Side-chain substitutions in a nanobody designed against ZapA

The target was the cell division protein ZapA from Nitrososphaerota, possibly a single domain of it: MVTQSITVNGRNYTIILSEQTTMLVTRLRRLYNASYGDVESFDEISGAISSTINELRKHSINPEPREDDLDGVIQALLKLFEKKDANKS

The starting nanobody, numbered sequentially along its chain like the target, was: QVQLQESGGGLVQPGGSLRLSCAASGSKSRIIFTGWYRQTPGNQRELVATILMNFLAYYADSLKGRFTISRENAENTVYLQMNSLKPEDTAIYYCKYAIYDSSDGAGSYWGQGTQVTVSS

Here is the predicted structure of the unmutated complex.
């Protein structure tokens, strides 16, 4: 199993670089890129984003992030996949 | 109970700038997704900008380059910096928060609105 360490607020987290993690990160990016328009779009998109983040914290990040670290961990996770995407054609 | 308060609206001449603030009180839950919307009389609210957590911003195409959404990590406050204002930007501006709660409590809340008027 391939993993990557990150540090957020002085605490270490292990990212599990699985196909599930890749799927969840891709879903999160799609949901954000689709965030538009009216009240129903906001509520629907934010609910799906919240669900996707919950899946990530349960299955892709060890230990489960502290609430204070969650923004930083998700940002670091997205950065990891952004660099991988840039290196791949 | 979460309450949102917008501030920073007012009267400004064309070409001017305003910075809107939206402060949340009454909750310790993490803000996951925030939007700014605006509304003119007789019309539905339209999107201005959104931000995911504190780092990933999106803007309505017609406003790109003039408005900047931001959020401070330590604060439950979201900002909208509005530059190069035009009379067509005249509206009531509303914020909307989506709040994440690890105990299954997701909710969204509207602010009360702040008037922005761009007129010579």
């Amino acid at each position: 199993m391939v993993t990557q360490s990150i540090t957020v607020n002085g605490r270490n987290y292990t990212i599990i670089l699985s196909e599930q993690t890749t799927m969840l990160v891709t879903r999160l990016r799609r949901l954000y890129n689709a965030s538009y328009g009216d009240v129903e779009s906001f509520d629907e998109i934010s609910g799906a984003i919240s669900s996707t983040i919950n899946e990530l914290r349960k299955h892709s990040i060890n230990p489960e992030p502290r609430e204070d670290d969650l923004d930083g961990v998700i940002q670091a996770l997205l950065k990891l996949f952004e660099k991988k995407d840039a290196n791949k054609s | 109970q979460v309450q949102l308060q917008e501030s920073g609206g007012g009267l400004v001449q064309p070409g001017g700038s305003l910075r809107l603030s939206c402060a949340a009180s009454g909750s310790k839950s993490r803000i996951i997704f925030t939007g700014w919307y605006r509304q003119t009389p007789g019309n539905q609210r339209e999107l201005v900008a959104t931000i995911l957590m504190n780092f990933l911003a999106y803007y309505a195409d017609s406003l790109k380059g003039r408005f900047t959404i931001s959020r401070e990590n330590a604060e439950n406050t979201v900002y909208l910096q509005m530059n190069s204002l035009k009379p067509e930007d005249t509206a009531i501006y509303y914020c909307k928060y989506a709040i994440y709660d690890s105990s299954d409590g997701a909710g969204s809340y509207w602010g009360q609105g702040t008037q922005v008027t761009v007129s010579s």

All structures and outcomes described here were computed predictions, and none was measured in a laboratory.

1. With Phe33 to Leu in CDR1 and Leu56 to Glu in CDR2, predicted binding held. Phe33 had lain against target Tyr32, Ser35, Phe42, Ser46 and Ile49, whereas the smaller leucine met only Tyr36 and Phe42. Glu56 lost the packing and backbone hydrogen bond to target Tyr32. New contacts from binder Ile32 and Tyr37 may have compensated. The starting design remained the parent sequence.

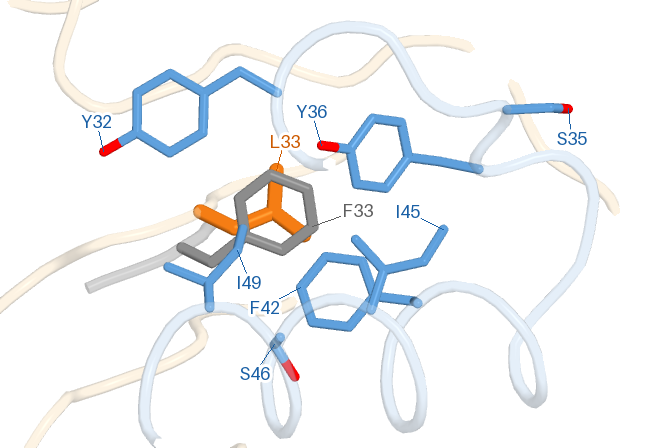
Phe33 to Leu near target Tyr32, Tyr36 and Phe42, with the old side chain gray, the new one orange and target residues blue. Each close-up shows one of several predicted models, with close polar atoms joined by dashes; the discussion ignores those that don't recur across predictions.

2. Substituting Tyr58 to Lys in CDR2 and Tyr100 to Phe in CDR3 was predicted to improve binding. Lys58 gave up target Tyr36 but kept Tyr32 and added hydrogen bonds to the backbone of Asn33 and Ala34, as suits a flexible amine near exposed carbonyls. Phe100 traded a hydrogen bond to target Asn54 for broader packing on Ser50, Asn54 and Arg57. Either change could have been responsible, and both entered the parent sequence.

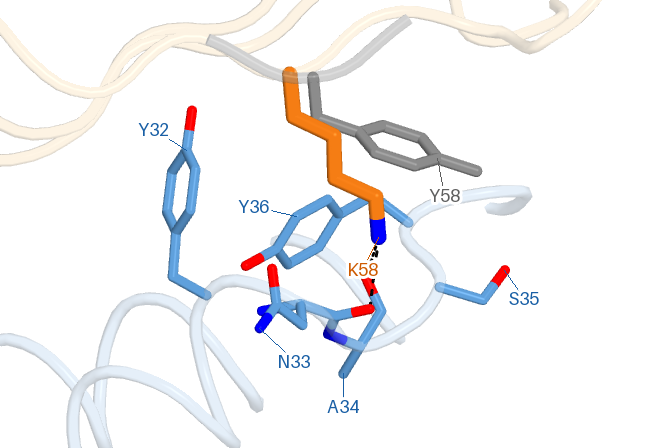
Tyr58 to Lys beside target Tyr32, Asn33, Ala34 and Tyr36.

3. Leu52 to Trp, Lys96 to Thr and Phe100 to Met were together expected to lower affinity sharply. In CDR2, Trp52 reached beyond target Tyr32 to Leu28, Ile49 and Leu78, and Met100 also touched more residues than its predecessor. However, Thr96 in CDR3 lost the salt bridge to target Asp43, and binder Met53 left target Leu70. The missing charge, or displacement by the bulky indole, may have outweighed the added packing.

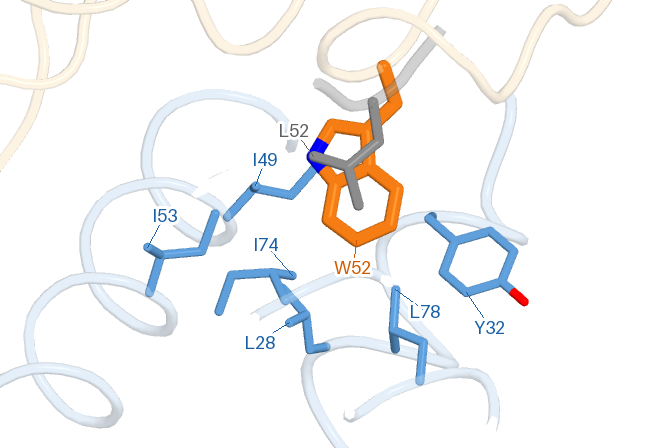
Leu52 to Trp among target Leu28, Tyr32, Ile49 and Leu78.

4. Introducing Arg30 to Tyr, Thr34 to Gly and Leu56 to Phe reduced predicted binding. In CDR1, Tyr30 exchanged the salt bridge with target Asp71 for contacts with Glu67 and Asp68, while Gly34 lost a marginal contact with Phe42. Phe56 kept target Tyr32 and reached Leu78, but neighbouring binder Phe55 lost target Ile74, possibly through crowding. The parent sequence was retained.

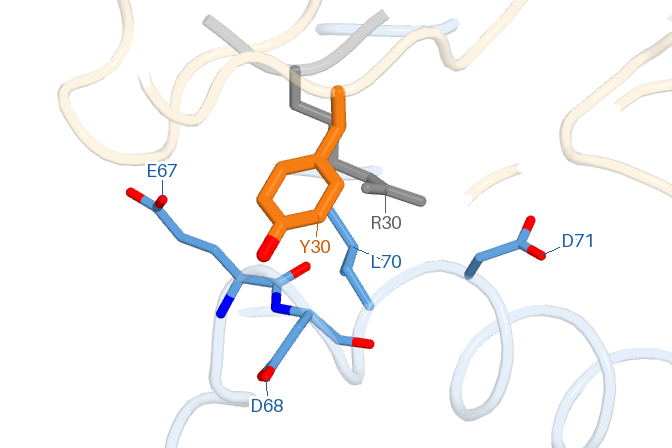
Arg30 to Tyr near target Glu67, Asp68, Leu70 and Asp71.

5. Modelled binding with Arg30 to Ser and Asn54 to Ser stayed about the same. Ser30 replaced the salt bridge to target Asp71 with a hydrogen bond to Glu67. In CDR2, Ser54 kept the backbone hydrogen bond to target Asp71 and added another. Small polar groups therefore seemed adequate on this acidic patch, but the variant was not adopted.

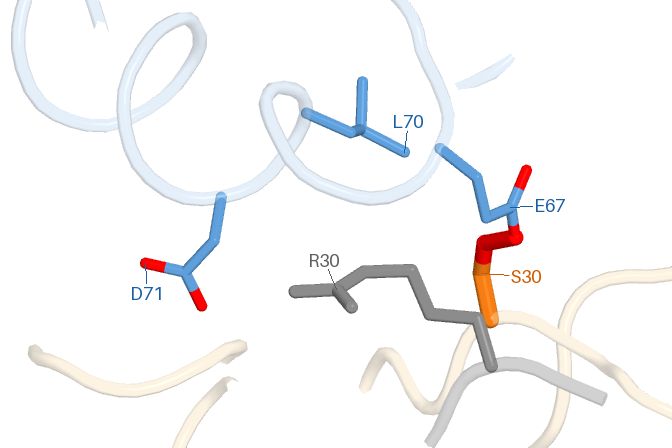
Arg30 to Ser near target Glu67, Leu70 and Asp71.

6. Phe33 to Leu combined with Met53 to Gly was predicted to leave binding largely untouched. Leu33 preserved all the ring's contacts except target Ile49. Met53 had rested on target Ile53, Leu70, Asp71 and Ile74, whereas glycine only grazed Asp71. The contacts did not explain why so large a loss was tolerated, and the parent sequence stood.

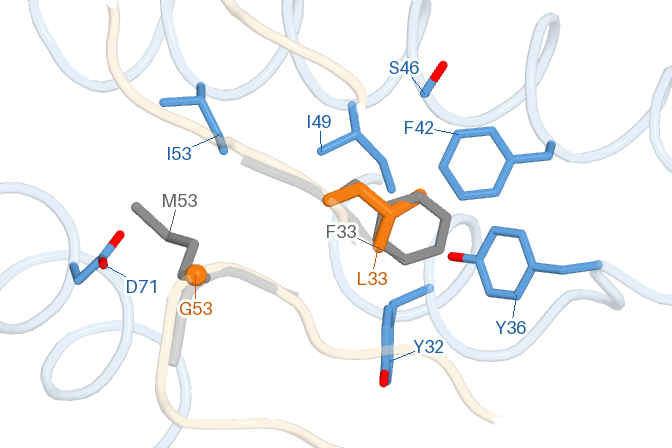
Phe33 to Leu and Met53 to Gly, with target Tyr32, Phe42, Ile49, Ile53 and Asp71.

7. Phe100 to Tyr and Gly105 to Tyr, both in CDR3, were expected to leave affinity intact. Tyr100 barely reached target Ser50, while Tyr105, at a previously unengaged position, hydrogen-bonded to target Asp43 and lay over Ser46 and Gly47. Three binder residues also lost target Tyr36. Gains and losses apparently cancelled, and neither substitution was kept.

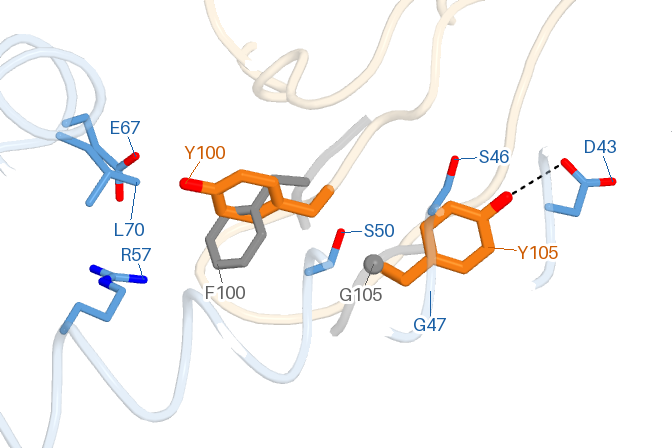
Phe100 to Tyr and Gly105 to Tyr, with target Asp43, Ser46, Gly47 and Ser50.

8. Introducing Phe33 to Pro, Phe55 to Met and Gly105 to Lys lowered predicted binding. Pro33 retained only target Tyr36 and Phe42, and Lys105 found no stable partner. In CDR2, Phe55 had covered target Ile74, Gln75 and Leu78, but methionine merely brushed Gln75. Uncovering this largely hydrophobic helical surface was a plausible cause, although proline may also have distorted CDR1.

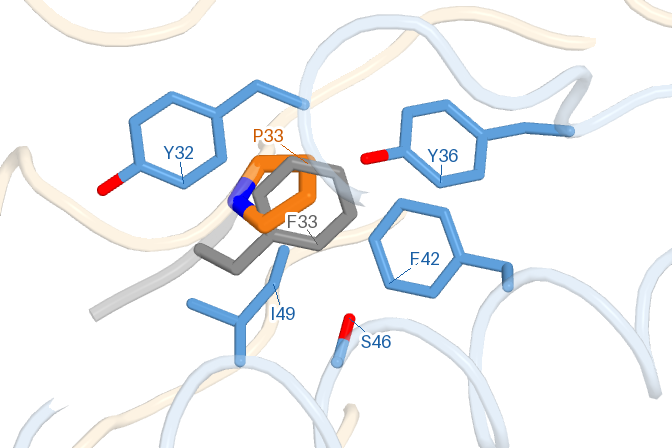
Phe33 to Pro beside target Tyr32, Tyr36, Phe42 and Ile49.

9. With Leu52 to Tyr and Phe55 to Tyr, predicted binding worsened greatly. Tyr52 added target Ile49 to its contact with Tyr32, but Tyr55 lost Ile74 and Leu78 and kept only Gln75. A hydroxyl is costly to bury against aliphatic side chains, which may have displaced the ring. As in variant 3, an aromatic residue at binder position 52 coincided with Met53 losing target Leu70.

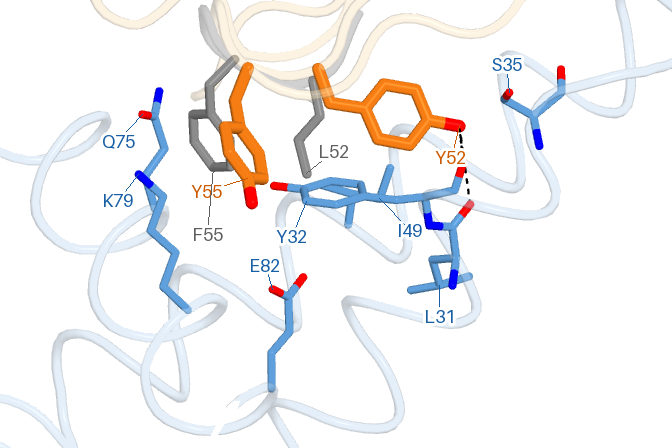
Leu52 to Tyr and Phe55 to Tyr, with target Tyr32, Ile49 and Gln75.

10. Substituting Ile31 to Leu and Phe33 to Leu in CDR1, with Asp101 to Leu in CDR3, was predicted to improve binding. Positions 31 and 101 made no lasting contact before or after. Leu33 relinquished target Tyr32 and Ile49, but binder Ile32 and Leu52 now packed on Ile49, and Phe100 exchanged target Arg57 for Ile53. Because Leu33 had appeared in two neutral variants, indirect effects of the other changes may have mattered. All three joined the parent sequence.

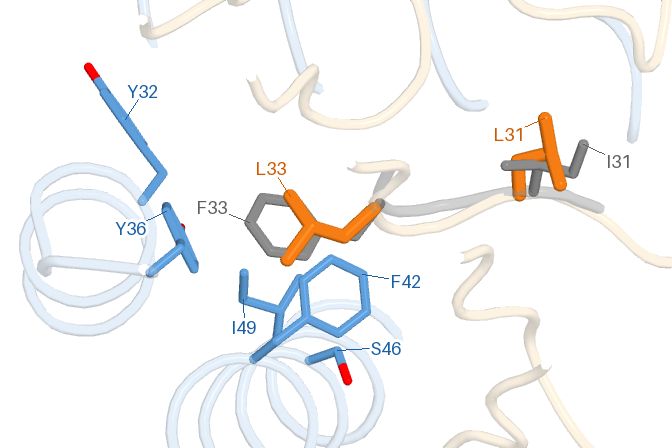
Phe33 to Leu and Ile31 to Leu, with target Tyr36, Phe42, Ser46 and Ile49.

11. Arg30 to Asn with Phe55 to Ala was expected to lower affinity substantially. Asn30 preserved the hydrogen bond to the target Glu67 backbone and the contact with Leu70. Ala55, with only a methyl group, lost target Ile74, Gln75 and Leu78 entirely. Removal of the ring was thus the likelier cause, and the variant was discarded.

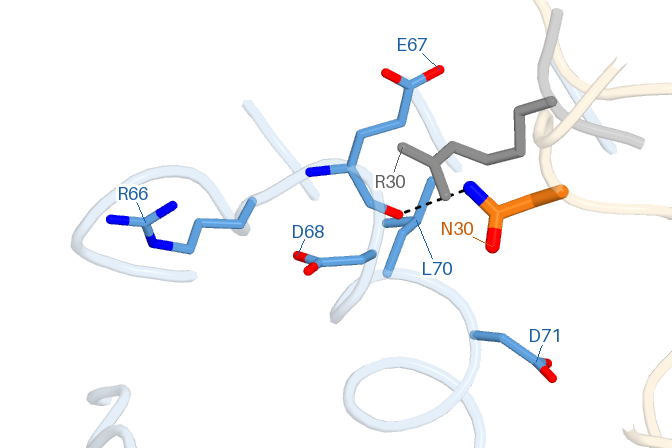
Arg30 to Asn near target Glu67, Leu70 and Asp71.

12. Introducing Leu33 to His, Lys96 to Trp and Phe100 to His weakened modelled binding. His33 touched more of the target than leucine had and hydrogen-bonded to Ser46. Trp96 packed on target Phe42 and Asp43 but could not form the salt bridge, and His100 lost Ile53 and scarcely met Ser50. Losing the charge pair and placing polar rings near hydrophobic surface could both have contributed.

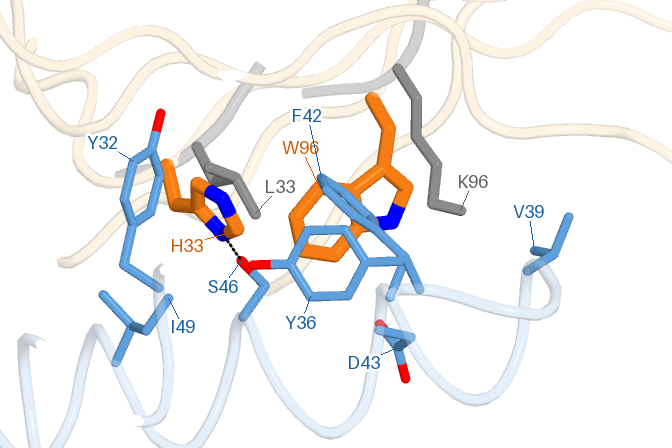
Leu33 to His and Lys96 to Trp, with target Tyr32, Phe42, Asp43 and Ser46.

13. Predicted binding with Arg30 to Lys, Phe55 to Leu and Ser108 to Ala declined. Lys30 left target Glu67 and Leu70 for a salt bridge with Asp71, while Ala108 in CDR3 lost the hydrogen bond to Asp43. Leu55 kept only target Gln75, suggesting that hydrophobicity without the ring's shape was insufficient to engage Ile74 and Leu78. The parent sequence was unchanged.

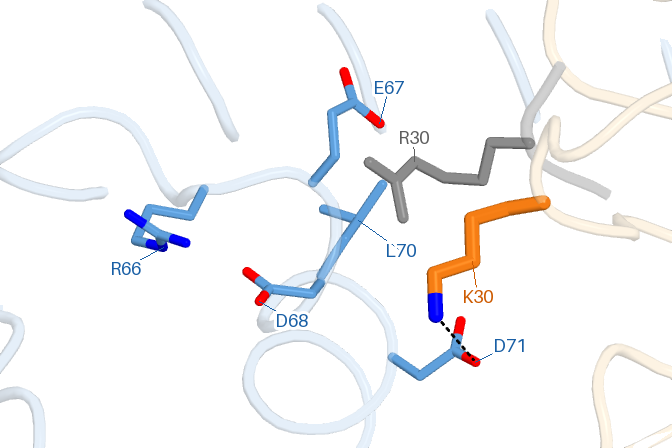
Arg30 to Lys near target Glu67, Leu70 and Asp71.

14. Met53 to Gly together with Phe55 to Met was predicted to compromise binding severely. Gly53 lost the methionine's packing, and Met55 moved to target Gln75 and Lys79, so neither covered Ile74. Since Gly53 had been tolerated in variant 6, where Phe55 was present, the ring may have been what held this part of CDR2 in place.

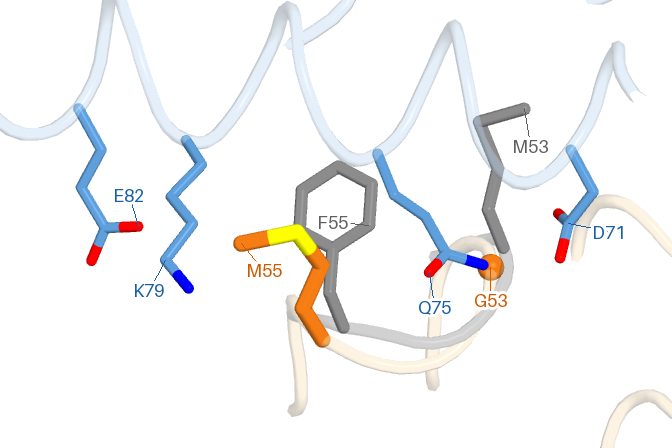
Phe55 to Met and Met53 to Gly near target Asp71, Gln75 and Lys79, with the old binder overlaid on the new pose.

15. Thr34 to Ile and Phe55 to Val were expected to lower affinity markedly. Position 34 lost only its faint contact with target Phe42. The short, branched Val55 touched target Gln75 alone, and binder Asn54 lost its backbone hydrogen bond to target Asp71. This again suggested that the loop depended on Phe55, though an effect of Ile34 could not be excluded.

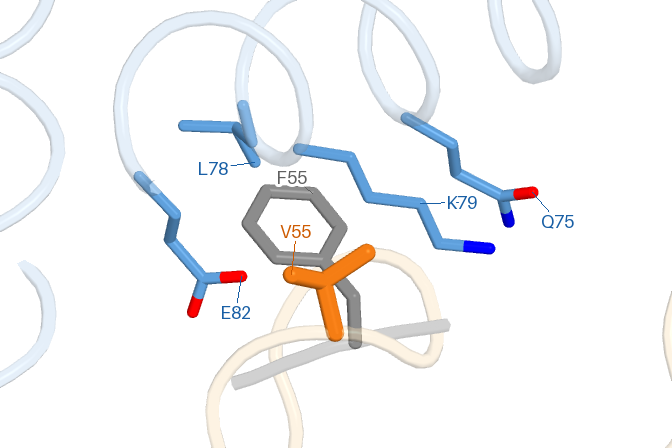
Phe55 to Val near target Gln75, Leu78 and Lys79, with the old binder overlaid on the new pose.

16. Introducing Ile32 to Thr, Leu56 to Val and Phe100 to Tyr greatly reduced predicted binding. In CDR1, Thr32 lost the packing on target Ile49 and Ser50. Val56 still met target Tyr32, but Tyr100 lost Ile53, and binder Phe55 lost target Ile74. Several hydrophobic contacts disappeared at once, which probably explained the decline without implicating any single substitution.

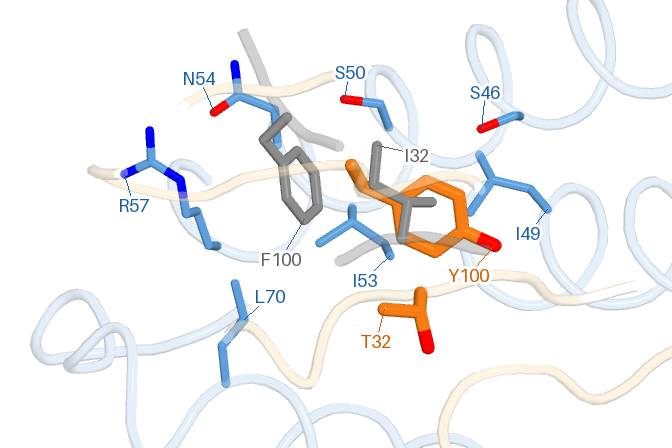
Phe100 to Tyr and Ile32 to Thr, with target Ile49, Ser50 and Ile53.

17. With Ser102 to Arg and Ser108 to His in CDR3, predicted binding improved. Ser108 had offered a hydrogen bond to target Asp43, whereas the larger histidine packed on Asp43 and hydrogen-bonded to its backbone and to Ser46. Arg102 made no persistent contact, but might have helped position binder Asp104, which newly engaged target Ser51. Both substitutions were carried into the parent sequence.

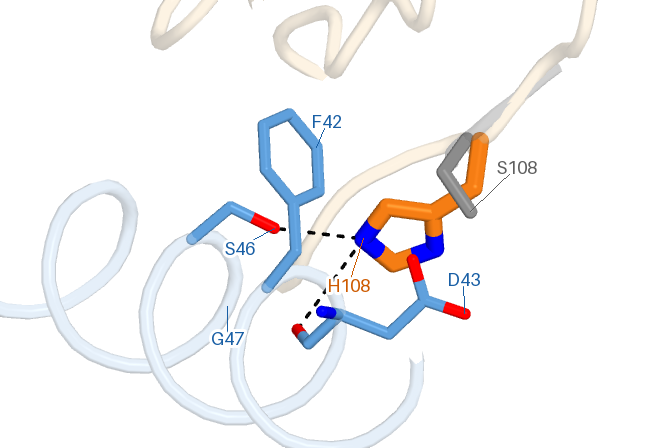
Ser108 to His beside target Asp43 and Ser46.

18. Ile32 to Leu with His108 to Thr was predicted to leave binding about the same. Leu32 kept target Ile49 and Ser50 and added Ser46. Thr108 lost Ser46 but hydrogen-bonded to target Asp43 and packed on it and Phe42. Each replacement apparently preserved enough of its predecessor's role, and the parent sequence was retained.

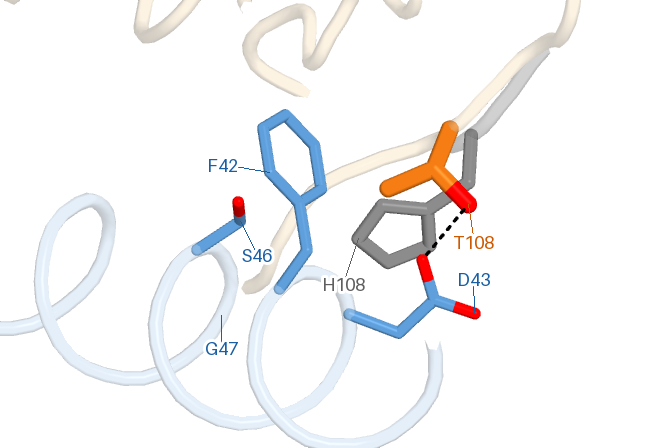
His108 to Thr beside target Phe42, Asp43 and Ser46.

19. Leu56 to Glu with His108 to Thr was expected to lower affinity steeply. Glu56 lost its packing and backbone hydrogen bond with target Tyr32, and Thr108 now barely reached Asp43 and Ser46. Binder Leu33, Leu47 and Leu52 also lost hydrophobic contacts. Each substitution had appeared in a neutral variant, so their cost seemed to depend on context, perhaps because two separate attachments loosened together.

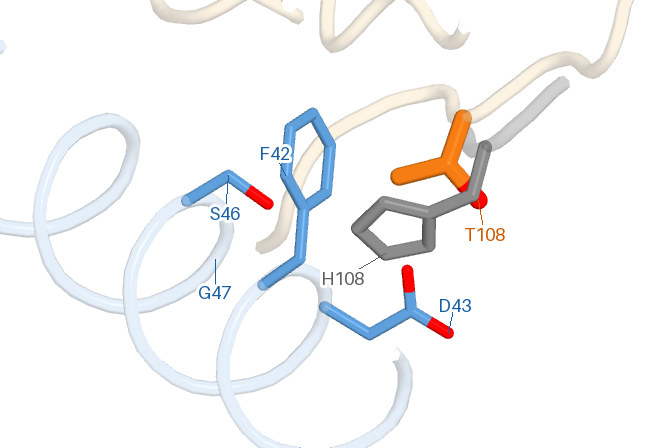
His108 to Thr with target Phe42, Asp43, Ser46 and Gly47.

The best design overall was variant 17, which had a confidently modelled interface and was predicted to bind far better than the starting nanobody. It carried Ile31 to Leu, Phe33 to Leu, Tyr58 to Lys, Tyr100 to Phe, Asp101 to Leu, Ser102 to Arg and Ser108 to His.

Its sequence was: QVQLQESGGGLVQPGGSLRLSCAASGSKSRLILTGWYRQTPGNQRELVATILMNFLAKYADSLKGRFTISRENAENTVYLQMNSLKPEDTAIYYCKYAIFLRSDGAGHYWGQGTQVTVSS

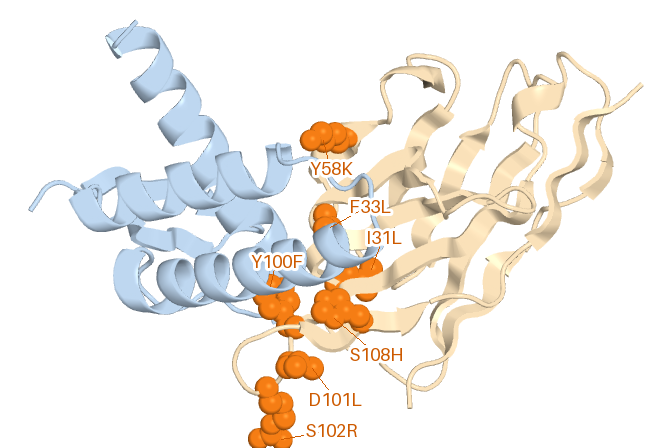
The final complex, with the target pale blue, the binder pale orange and side chains that differ from the start as orange spheres.

Overall, the predictions favored hydrophobic coverage of the target's helices, bordered by polar contacts. The clearest preference was for binder Phe55 over target Ile74, Gln75 and Leu78, since every variant replacing it fared worse, although none changed it alone. The favored binder also had aliphatic residues at positions 32, 52 and 56 against target Ile49 and Tyr32, leucine or phenylalanine at 33 against Tyr36 and Phe42, and Phe100 near Ile53. Its polar contacts came from Lys58 at the backbone of target residues 32 to 34, Lys96 paired with target Asp43, and a hydrogen-bonding side chain at 108, with histidine in the best design.

Binder positions 30, 53 and 54 accepted smaller residues in some contexts. The predictions argued against replacing Phe55, placing an aromatic ring at 52, removing the charge at 96, or making 32 polar, and against combining substitutions on the assumption that each would remain harmless.